# Shaping a nanobody against a DUF6795 protein

The target is a DUF6795 domain-containing protein from Pirellulaceae, possibly just one domain of it: MSNYARSMTFLWLLVPLSLAFTGCGGNDSGLYQVKGRLTHQGEPIAGMMIFFVPENTGEHPESYATTDDEGHFEMKVVSTPGVAPGKHTVYVQDPAAVQGGKTSTAKSYLAVLKKYGSEKKSTFTITVEEDMPDLELKLD

The starting binder is a nanobody (VHH): DVQLQASGGGSVQAGGSLRLSCVASQNIFEIPMLGWYRQVPGSQRERVALILGQFIFYAGSVEGRFTISRDNAKNSIYLQMNNLKPEDSAVYYCRAQLLGVYWGQGTQVTVSS

Predicted starting complex, target first:
Amino acid sequence: MSNYARSMTFLWLLVPLSLAFTGCGGNDSGLYQVKGRLTHQGEPIAGMMIFFVPENTGEHPESYATTDDEGHFEMKVVSTPGVAPGKHTVYVQDPAAVQGGKTSTAKSYLAVLKKYGSEKKSTFTITVEEDMPDLELKLD
Amino acid sequence: DVQLQASGGGSVQAGGSLRLSCVASQNIFEIPMLGWYRQVPGSQRERVALILGQFIFYAGSVEGRFTISRDNAKNSIYLQMNNLKPEDSAVYYCRAQLLGVYWGQGTQVTVSS
């Protein structure tokens, strides 16, 4: 009898902090921010496309990003920042090659492509269960 | 909600060609991520080809033999499959991704040796 009332009261005491998390975007909740830098043996990797492919679920979207000149990225689903929760396989692609541009000749760039350059080759996984605003994505 | 209808499957001899079509219920111009997947019984679906904005990606096993394309006027994407091999036999699915994920019903491709 009183246990439900106590639980409801306790929940209301926490609501001010919880409401801070619910105000933005409405129904796009369930994506976690994932921002960071892509490295290989400590070296940043620029101009590489990253894919996070959710484990065995046709219901969750894939996320992608392209690293900037310093190797920084923010994962997104289309134009919406974020990654669906759960385990993901991480792989990379060279966007310059598929656009008819010139592939980087940097050894670290080529090493990452060789090892992680397709979903089938990559054994790297990451589990997303909260925001990751400073992820160092180490693809060694 | 996006409805997708795949067609164009069939049986061919190794070395043959097929063209798959997938028609969407809404304007595909607004769908930035479109692809073809395939599934052999007992396995997970594997991505065969992907259109992501201006980028096109292929699985290594089909690169040089398959071509994905889109026709926004017909709300369709296509998969041209040339030099088919027995290992290409599978049920093929088209997929659209916005924030949600949408699949077409499969179309069977059978390649005999």

The target's site includes a strand face (M49, F51, Y64, Y91, Q93), a helical stretch (P95, V98, Q99), and loops bearing T57 to E62, V77 to T80, and K120. Numbering runs sequentially along each chain and follows no antibody scheme.

Every structure and binding verdict here comes from computation, not experiment. Each variant makes one swap in the baseline, the best design so far, and the swap is carried forward only if the variant outperforms it.

## The CDR3 edge and the CDR2 patch

What does V101→L do in the binder's CDR3, where valine rests against target G58 and P61?

Prediction: The variant scores below the baseline. It cannot be placed reliably on the target, so its contacts are unknown, but leucine may be too long to sit neatly against this loop.

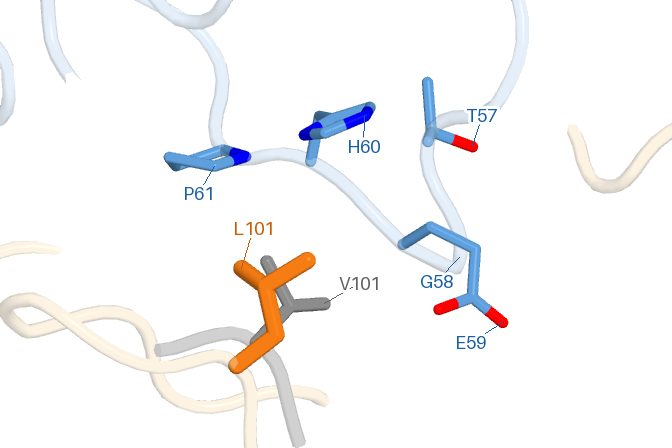
V101→L, with the old side chain in gray, the new one in orange, and target T57 to P61 in blue. Dashes in these pictures mark polar contacts in a single prediction; some don't hold up in repeat predictions, and the text doesn't count them.

How does F57→R fare in CDR2, where the binder's phenylalanine lies against target M49, F51, Q93 and V98?

Prediction: Predicted affinity falls sharply, and no dependable pose emerges. A long, positively charged side chain probably suits this partly nonpolar surface poorly.

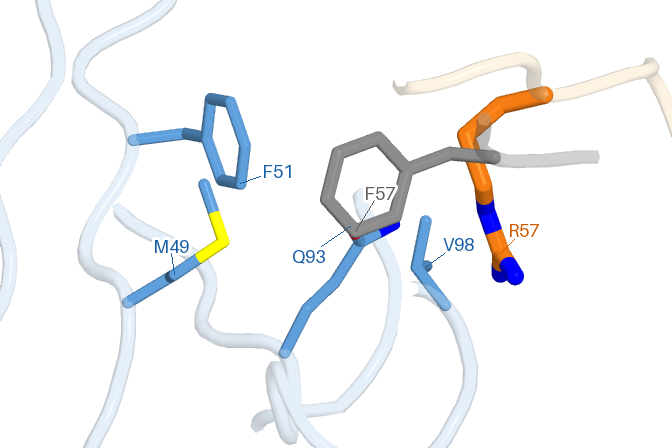
F57→R beside target M49, F51, Q93 and V98.

The binder's F55, also in CDR2, contacts target M49, P95, V98 and Q99. What follows from F55→R?

Prediction: The swap is predicted to be severely damaging. The binding geometry becomes uncertain, plausibly because a charged group that needs water or polar partners replaces a ring in largely hydrophobic surroundings.

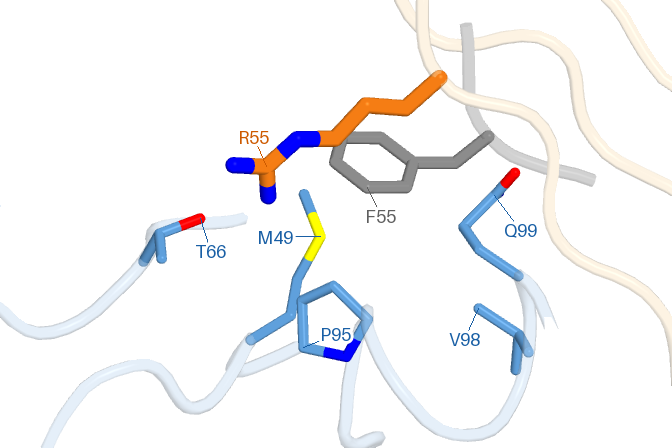
F55→R with target M49, T66, P95, V98 and Q99.

What about L52→F, at a CDR2 leucine that sits against the rings of target F51 and Y64?

Prediction: This variant underperforms by a wide margin in silico, with no trustworthy placement. Although aromatic rings often pair well, there may be too little room here for phenylalanine's larger, flatter shape.

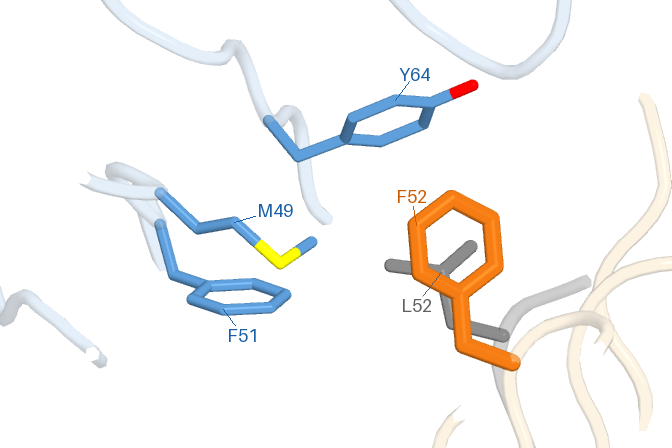
L52→F near target M49, F51 and Y64.

## Polar side chains by the target's loop and helix

The binder's R95, at the base of CDR3, only grazes target H60, P61 and E62. What is the effect of R95→M?

Prediction: The variant scores far below the baseline and has no well-defined pose. Arginine's sparse contacts do not explain so large a drop. Its charge may complement the acidic target loop, or it may help hold nearby binder side chains in place.

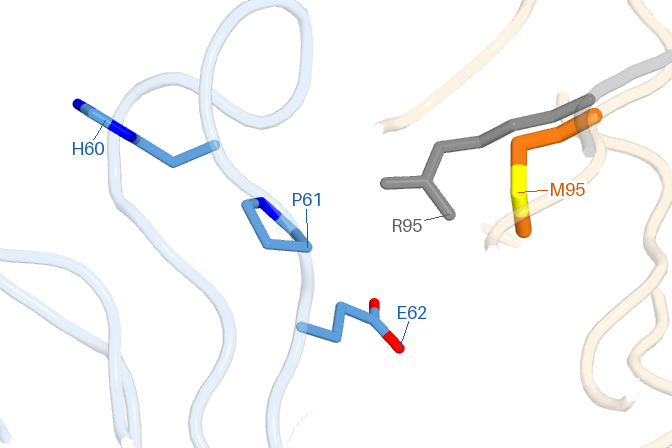
R95→M alongside target H60, P61 and E62.

In CDR2, the binder's Q54 leans on target Q99 and hydrogen-bonds to it through both backbone and side chain. How does Q54→E compare?

Prediction: Predicted affinity rises, and this variant becomes the baseline. The new glutamate hardly meets target Q99, but salt bridges appear elsewhere, from binder E46 to target K120 and from binder R95 to target E62. The benefit may come from a shift in how the whole nanobody sits.

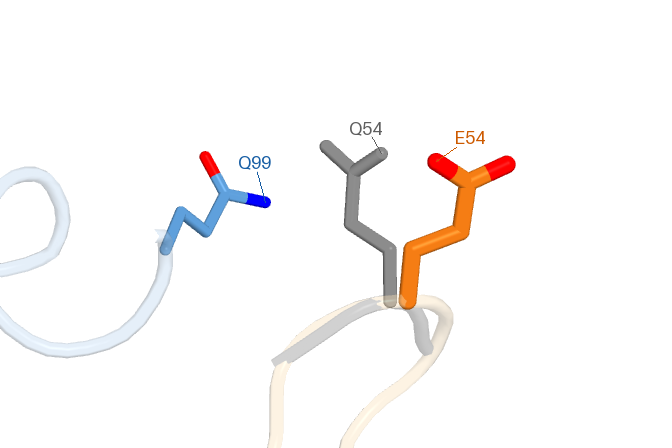
Q54→E next to target Q99.

What happens with Q97→D in CDR3, where the binder's glutamine lies along target P61 and E62 and hydrogen-bonds to the E62 backbone?

Prediction: The swap is predicted to be damaging. Aspartate keeps the backbone bond but loses the packing. The salt bridge from binder R95 to target E62 also goes, as does the contact of binder L99 with target V77, suggesting that glutamine's reach helps seat CDR3.

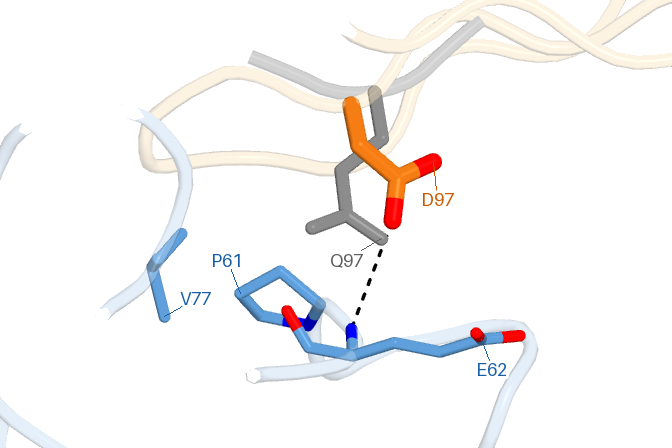
Q97→D with target P61, E62 and V77.

## CDR2 on the strand face

F57→Y adds a hydroxyl to the binder ring that touches target M49, F51, Q93 and V98. What comes of it?

Prediction: The variant underperforms in silico. No reliable pose shows why, though a hydroxyl at the tip of a rigid ring may crowd the site or miss a partner.

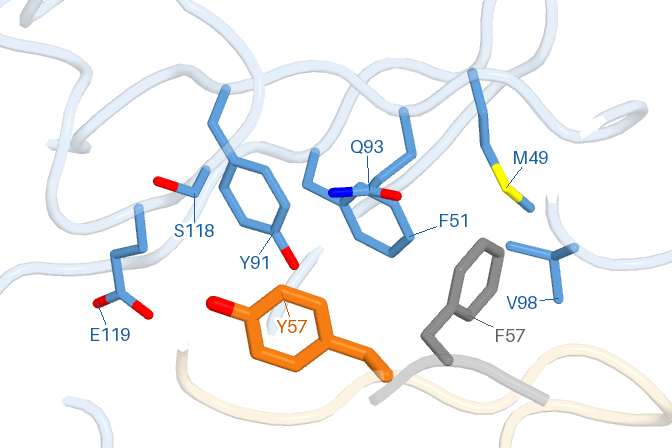
F57→Y among target M49, F51, Y91, Q93, V98, S118 and E119.

How does the design respond to L52→G, at the binder leucine that meets target F51 and Y64?

Prediction: There is a steep fall in predicted affinity, and the docking is unresolved. Glycine removes the side chain and may loosen CDR2. Together with the phenylalanine result, this suggests a need for a hydrophobic group of about leucine's size.

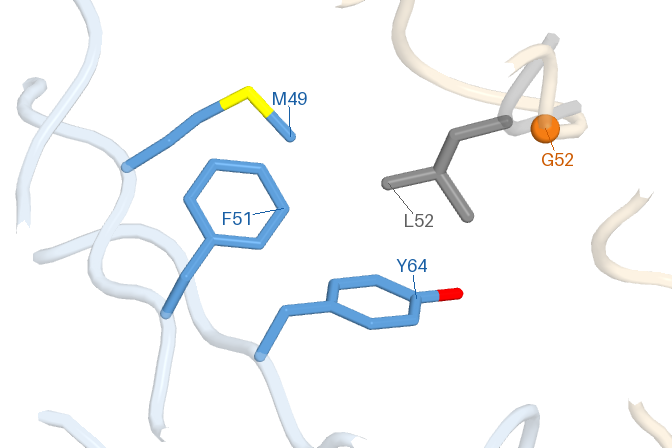
L52→G beside target M49, F51 and Y64.

What does F57→E do, putting an acid where the binder's ring contacts target M49, F51, Q93 and V98?

Prediction: The swap is predicted to be advantageous and joins the baseline. Glutamate nestles against target Y91 and Q93 and hydrogen-bonds to both. Binder F55 gives up target Q99 and picks up F51 and Q93. The likely gain is a division of labour, with glutamate satisfying polar groups while F55 covers the hydrophobic patch.

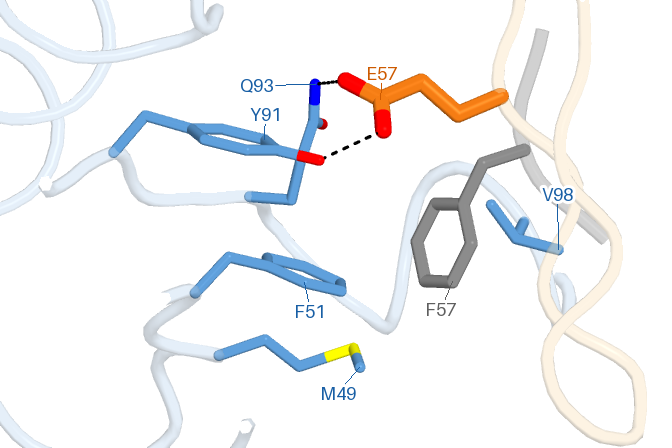
F57→E with target M49, F51, Y91, Q93 and V98.

## CDR1 and CDR3 against the target's loops

In CDR1, the binder's P32 touches target V78. Where does P32→A leave the design?

Prediction: It scores above the baseline, so alanine is carried forward. The new residue has no lasting contact with the target, while its neighbour M33 gains a contact with target F51 and binder L52 loses its own. Removing proline's backbone constraint may let CDR1 settle more favorably.

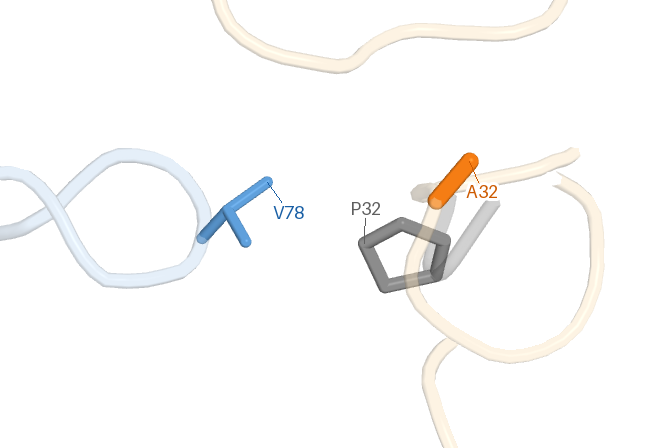
P32→A near target V78.

In this baseline, binder R95 hydrogen-bonds to the backbone of target T57 and H60. What does R95→F bring?

Prediction: Modelled affinity falls. Phenylalanine finds no consistent partner, and the binder's framework loses links from Y37 to target E62, E46 to target K120, and W103 to the target G58 backbone. Since methionine also underperformed, arginine's charge and hydrogen-bond donors probably matter more than its bulk.

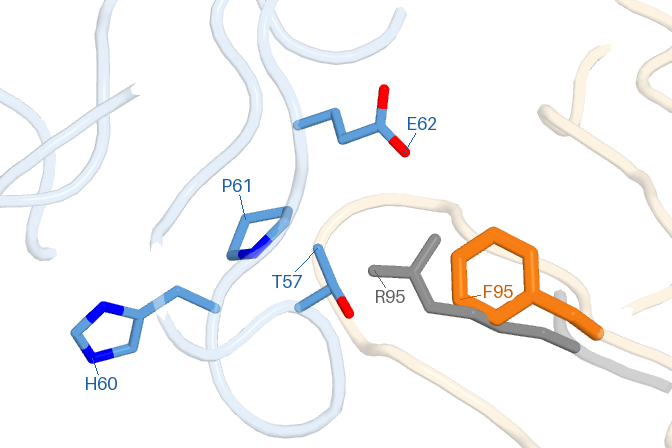
R95→F alongside target T57, H60, P61 and E62.

How does Q97→I fare, at the binder glutamine that contacts target P61 and E62 and bonds to the latter's backbone?

Prediction: The variant scores below the baseline. Isoleucine still touches target P61 but loses E62, and binder M33 parts from target F51. Aspartate kept only the hydrogen bond and isoleucine keeps only some packing, so glutamine seems favored for supplying both.

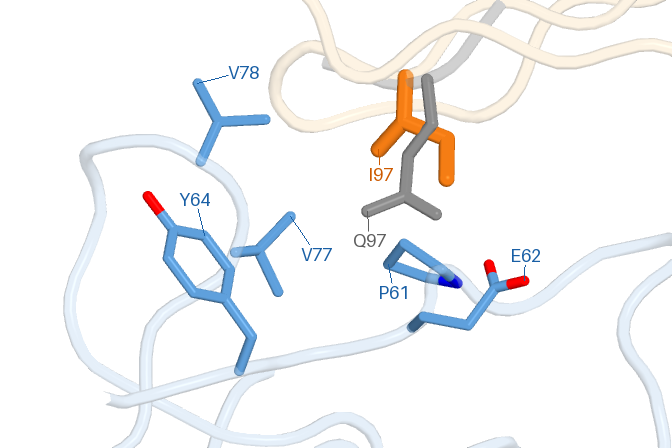
Q97→I with target P61, E62, Y64, V77 and V78.

## The strand face and the target's V77–T80 loop

What is the result of L50→V in CDR2, where the binder's leucine presses on target F51?

Prediction: The swap is predicted to be strongly damaging. Valine makes no sustained target contact, and new packing of binder R47 against target Y91 does not compensate. Shorter by a carbon, valine apparently cannot reach the ring of target F51.

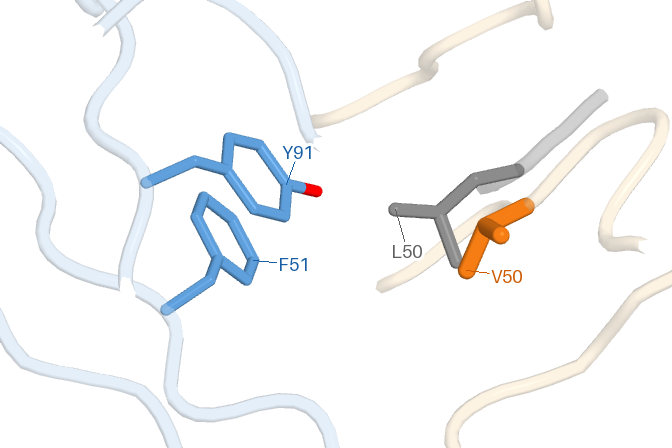
L50→V beside target F51 and Y91.

The binder's L99, in CDR3, lies against target V77 and T80. What changes with L99→Y?

Prediction: This variant underperforms in silico. Tyrosine keeps target T80, trades V77 for V78, and hydrogen-bonds to S79. These contacts do not readily explain the drop; perhaps the new bond fails to repay the cost of pulling polar groups out of water.

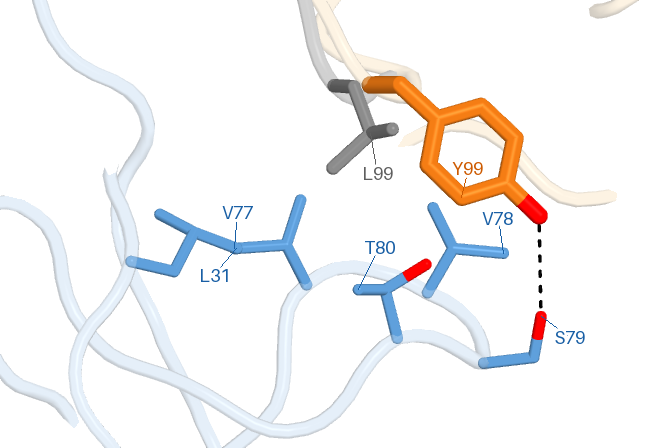
L99→Y among target L31, V77, V78, S79 and T80.

What about E57→T, at the binder glutamate that touches and hydrogen-bonds to target Y91 and Q93?

Prediction: Computed affinity falls. Threonine retains only hydrogen bonding to target Q93. Polarity alone seems insufficient, and glutamate's length and carboxylate probably let it engage target Y91 as well.

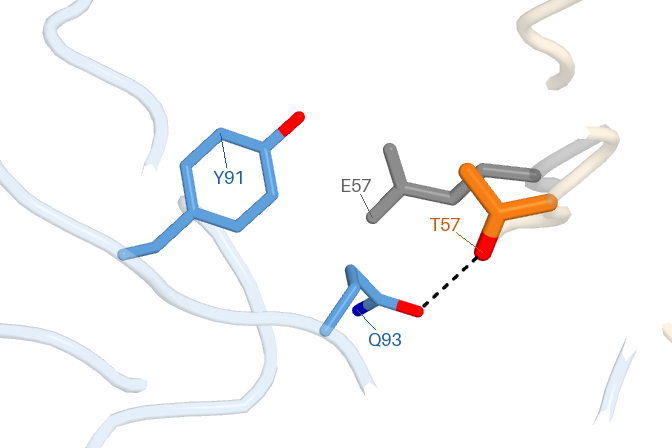
E57→T next to target Y91 and Q93.

In CDR3, the binder's L98 only brushes target P61, V77 and V78. How does L98→A turn out?

Prediction: It scores below the baseline. Alanine stays in faint contact with target V77 and V78, while binder M33 loses target F51. Leucine may act indirectly, by supporting the binder's loops.

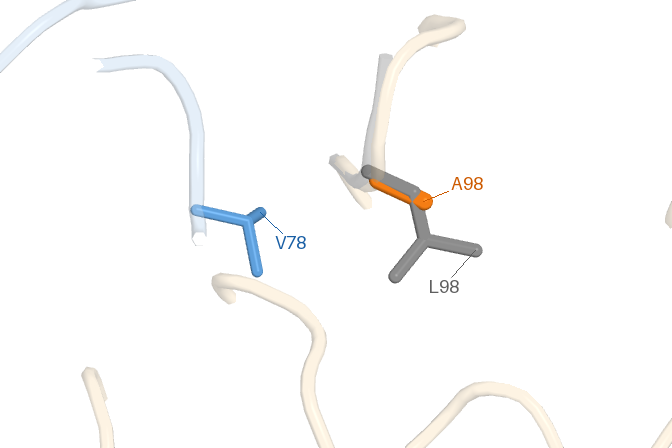
L98→A near target V78.

What does F55→P do, now that the binder's ring covers target M49, F51, Q93 and V98?

Prediction: The variant underperforms heavily in silico and yields no convincing pose. Proline removes the aromatic surface and may distort CDR2. As with arginine here, the loss of broad hydrophobic packing is a likely cause.

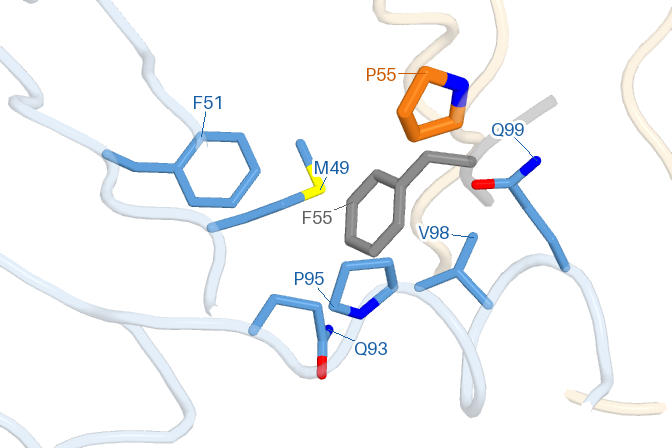
F55→P with target M49, F51, Q93, P95, V98 and Q99.

## The interface as a whole

The best design carries P32→A, Q54→E and F57→E. It scores far above the starting nanobody, and its predicted interface is of moderate confidence.

Its sequence is: DVQLQASGGGSVQAGGSLRLSCVASQNIFEIAMLGWYRQVPGSQRERVALILGEFIEYAGSVEGRFTISRDNAKNSIYLQMNNLKPEDSAVYYCRAQLLGVYWGQGTQVTVSS

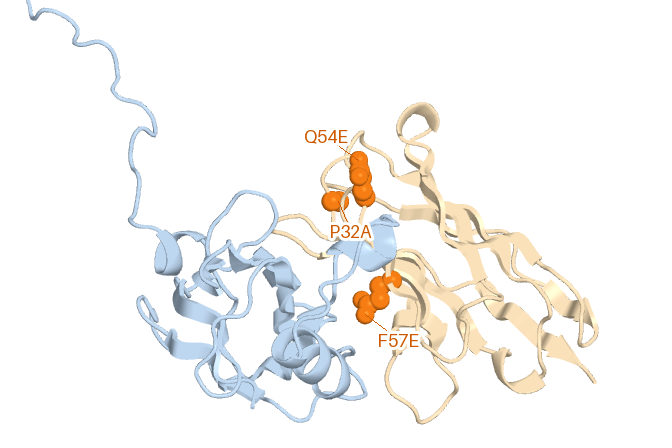
The final complex, with the target in pale blue, the binder in pale orange, and the side chains changed from the start as orange spheres.

On the target's strand face, the predictions favor closely fitted hydrophobic side chains: binder L50 on target F51, binder L52 on target Y64, and binder M33 on both, with the ring of binder F55 spanning target M49, F51, Q93 and V98. Beside them, glutamate is the best residue tried at binder position 57, pairing with target Y91 and Q93. Alanine at binder position 32 and glutamate at 54 appear to help indirectly.

Along the target's T57–E62 loop, the predictions favor long hydrogen-bonding side chains, as in binder R95 and Q97, and a compact valine at 101. The modelled interface also relies on the binder's framework, with Y37 and R47 engaging target E62, W103 meeting target G58, and E46 bridging to target K120. Toward the target's V77–T80 loop, leucine is preferred at binder positions 98 and 99.

The computed results argue most strongly against shortening binder L50, resizing L52, removing the ring of F55, placing arginine at 57, or putting methionine at 95. They also counsel care with residues that hardly touch the target, since these may still support the ones that do.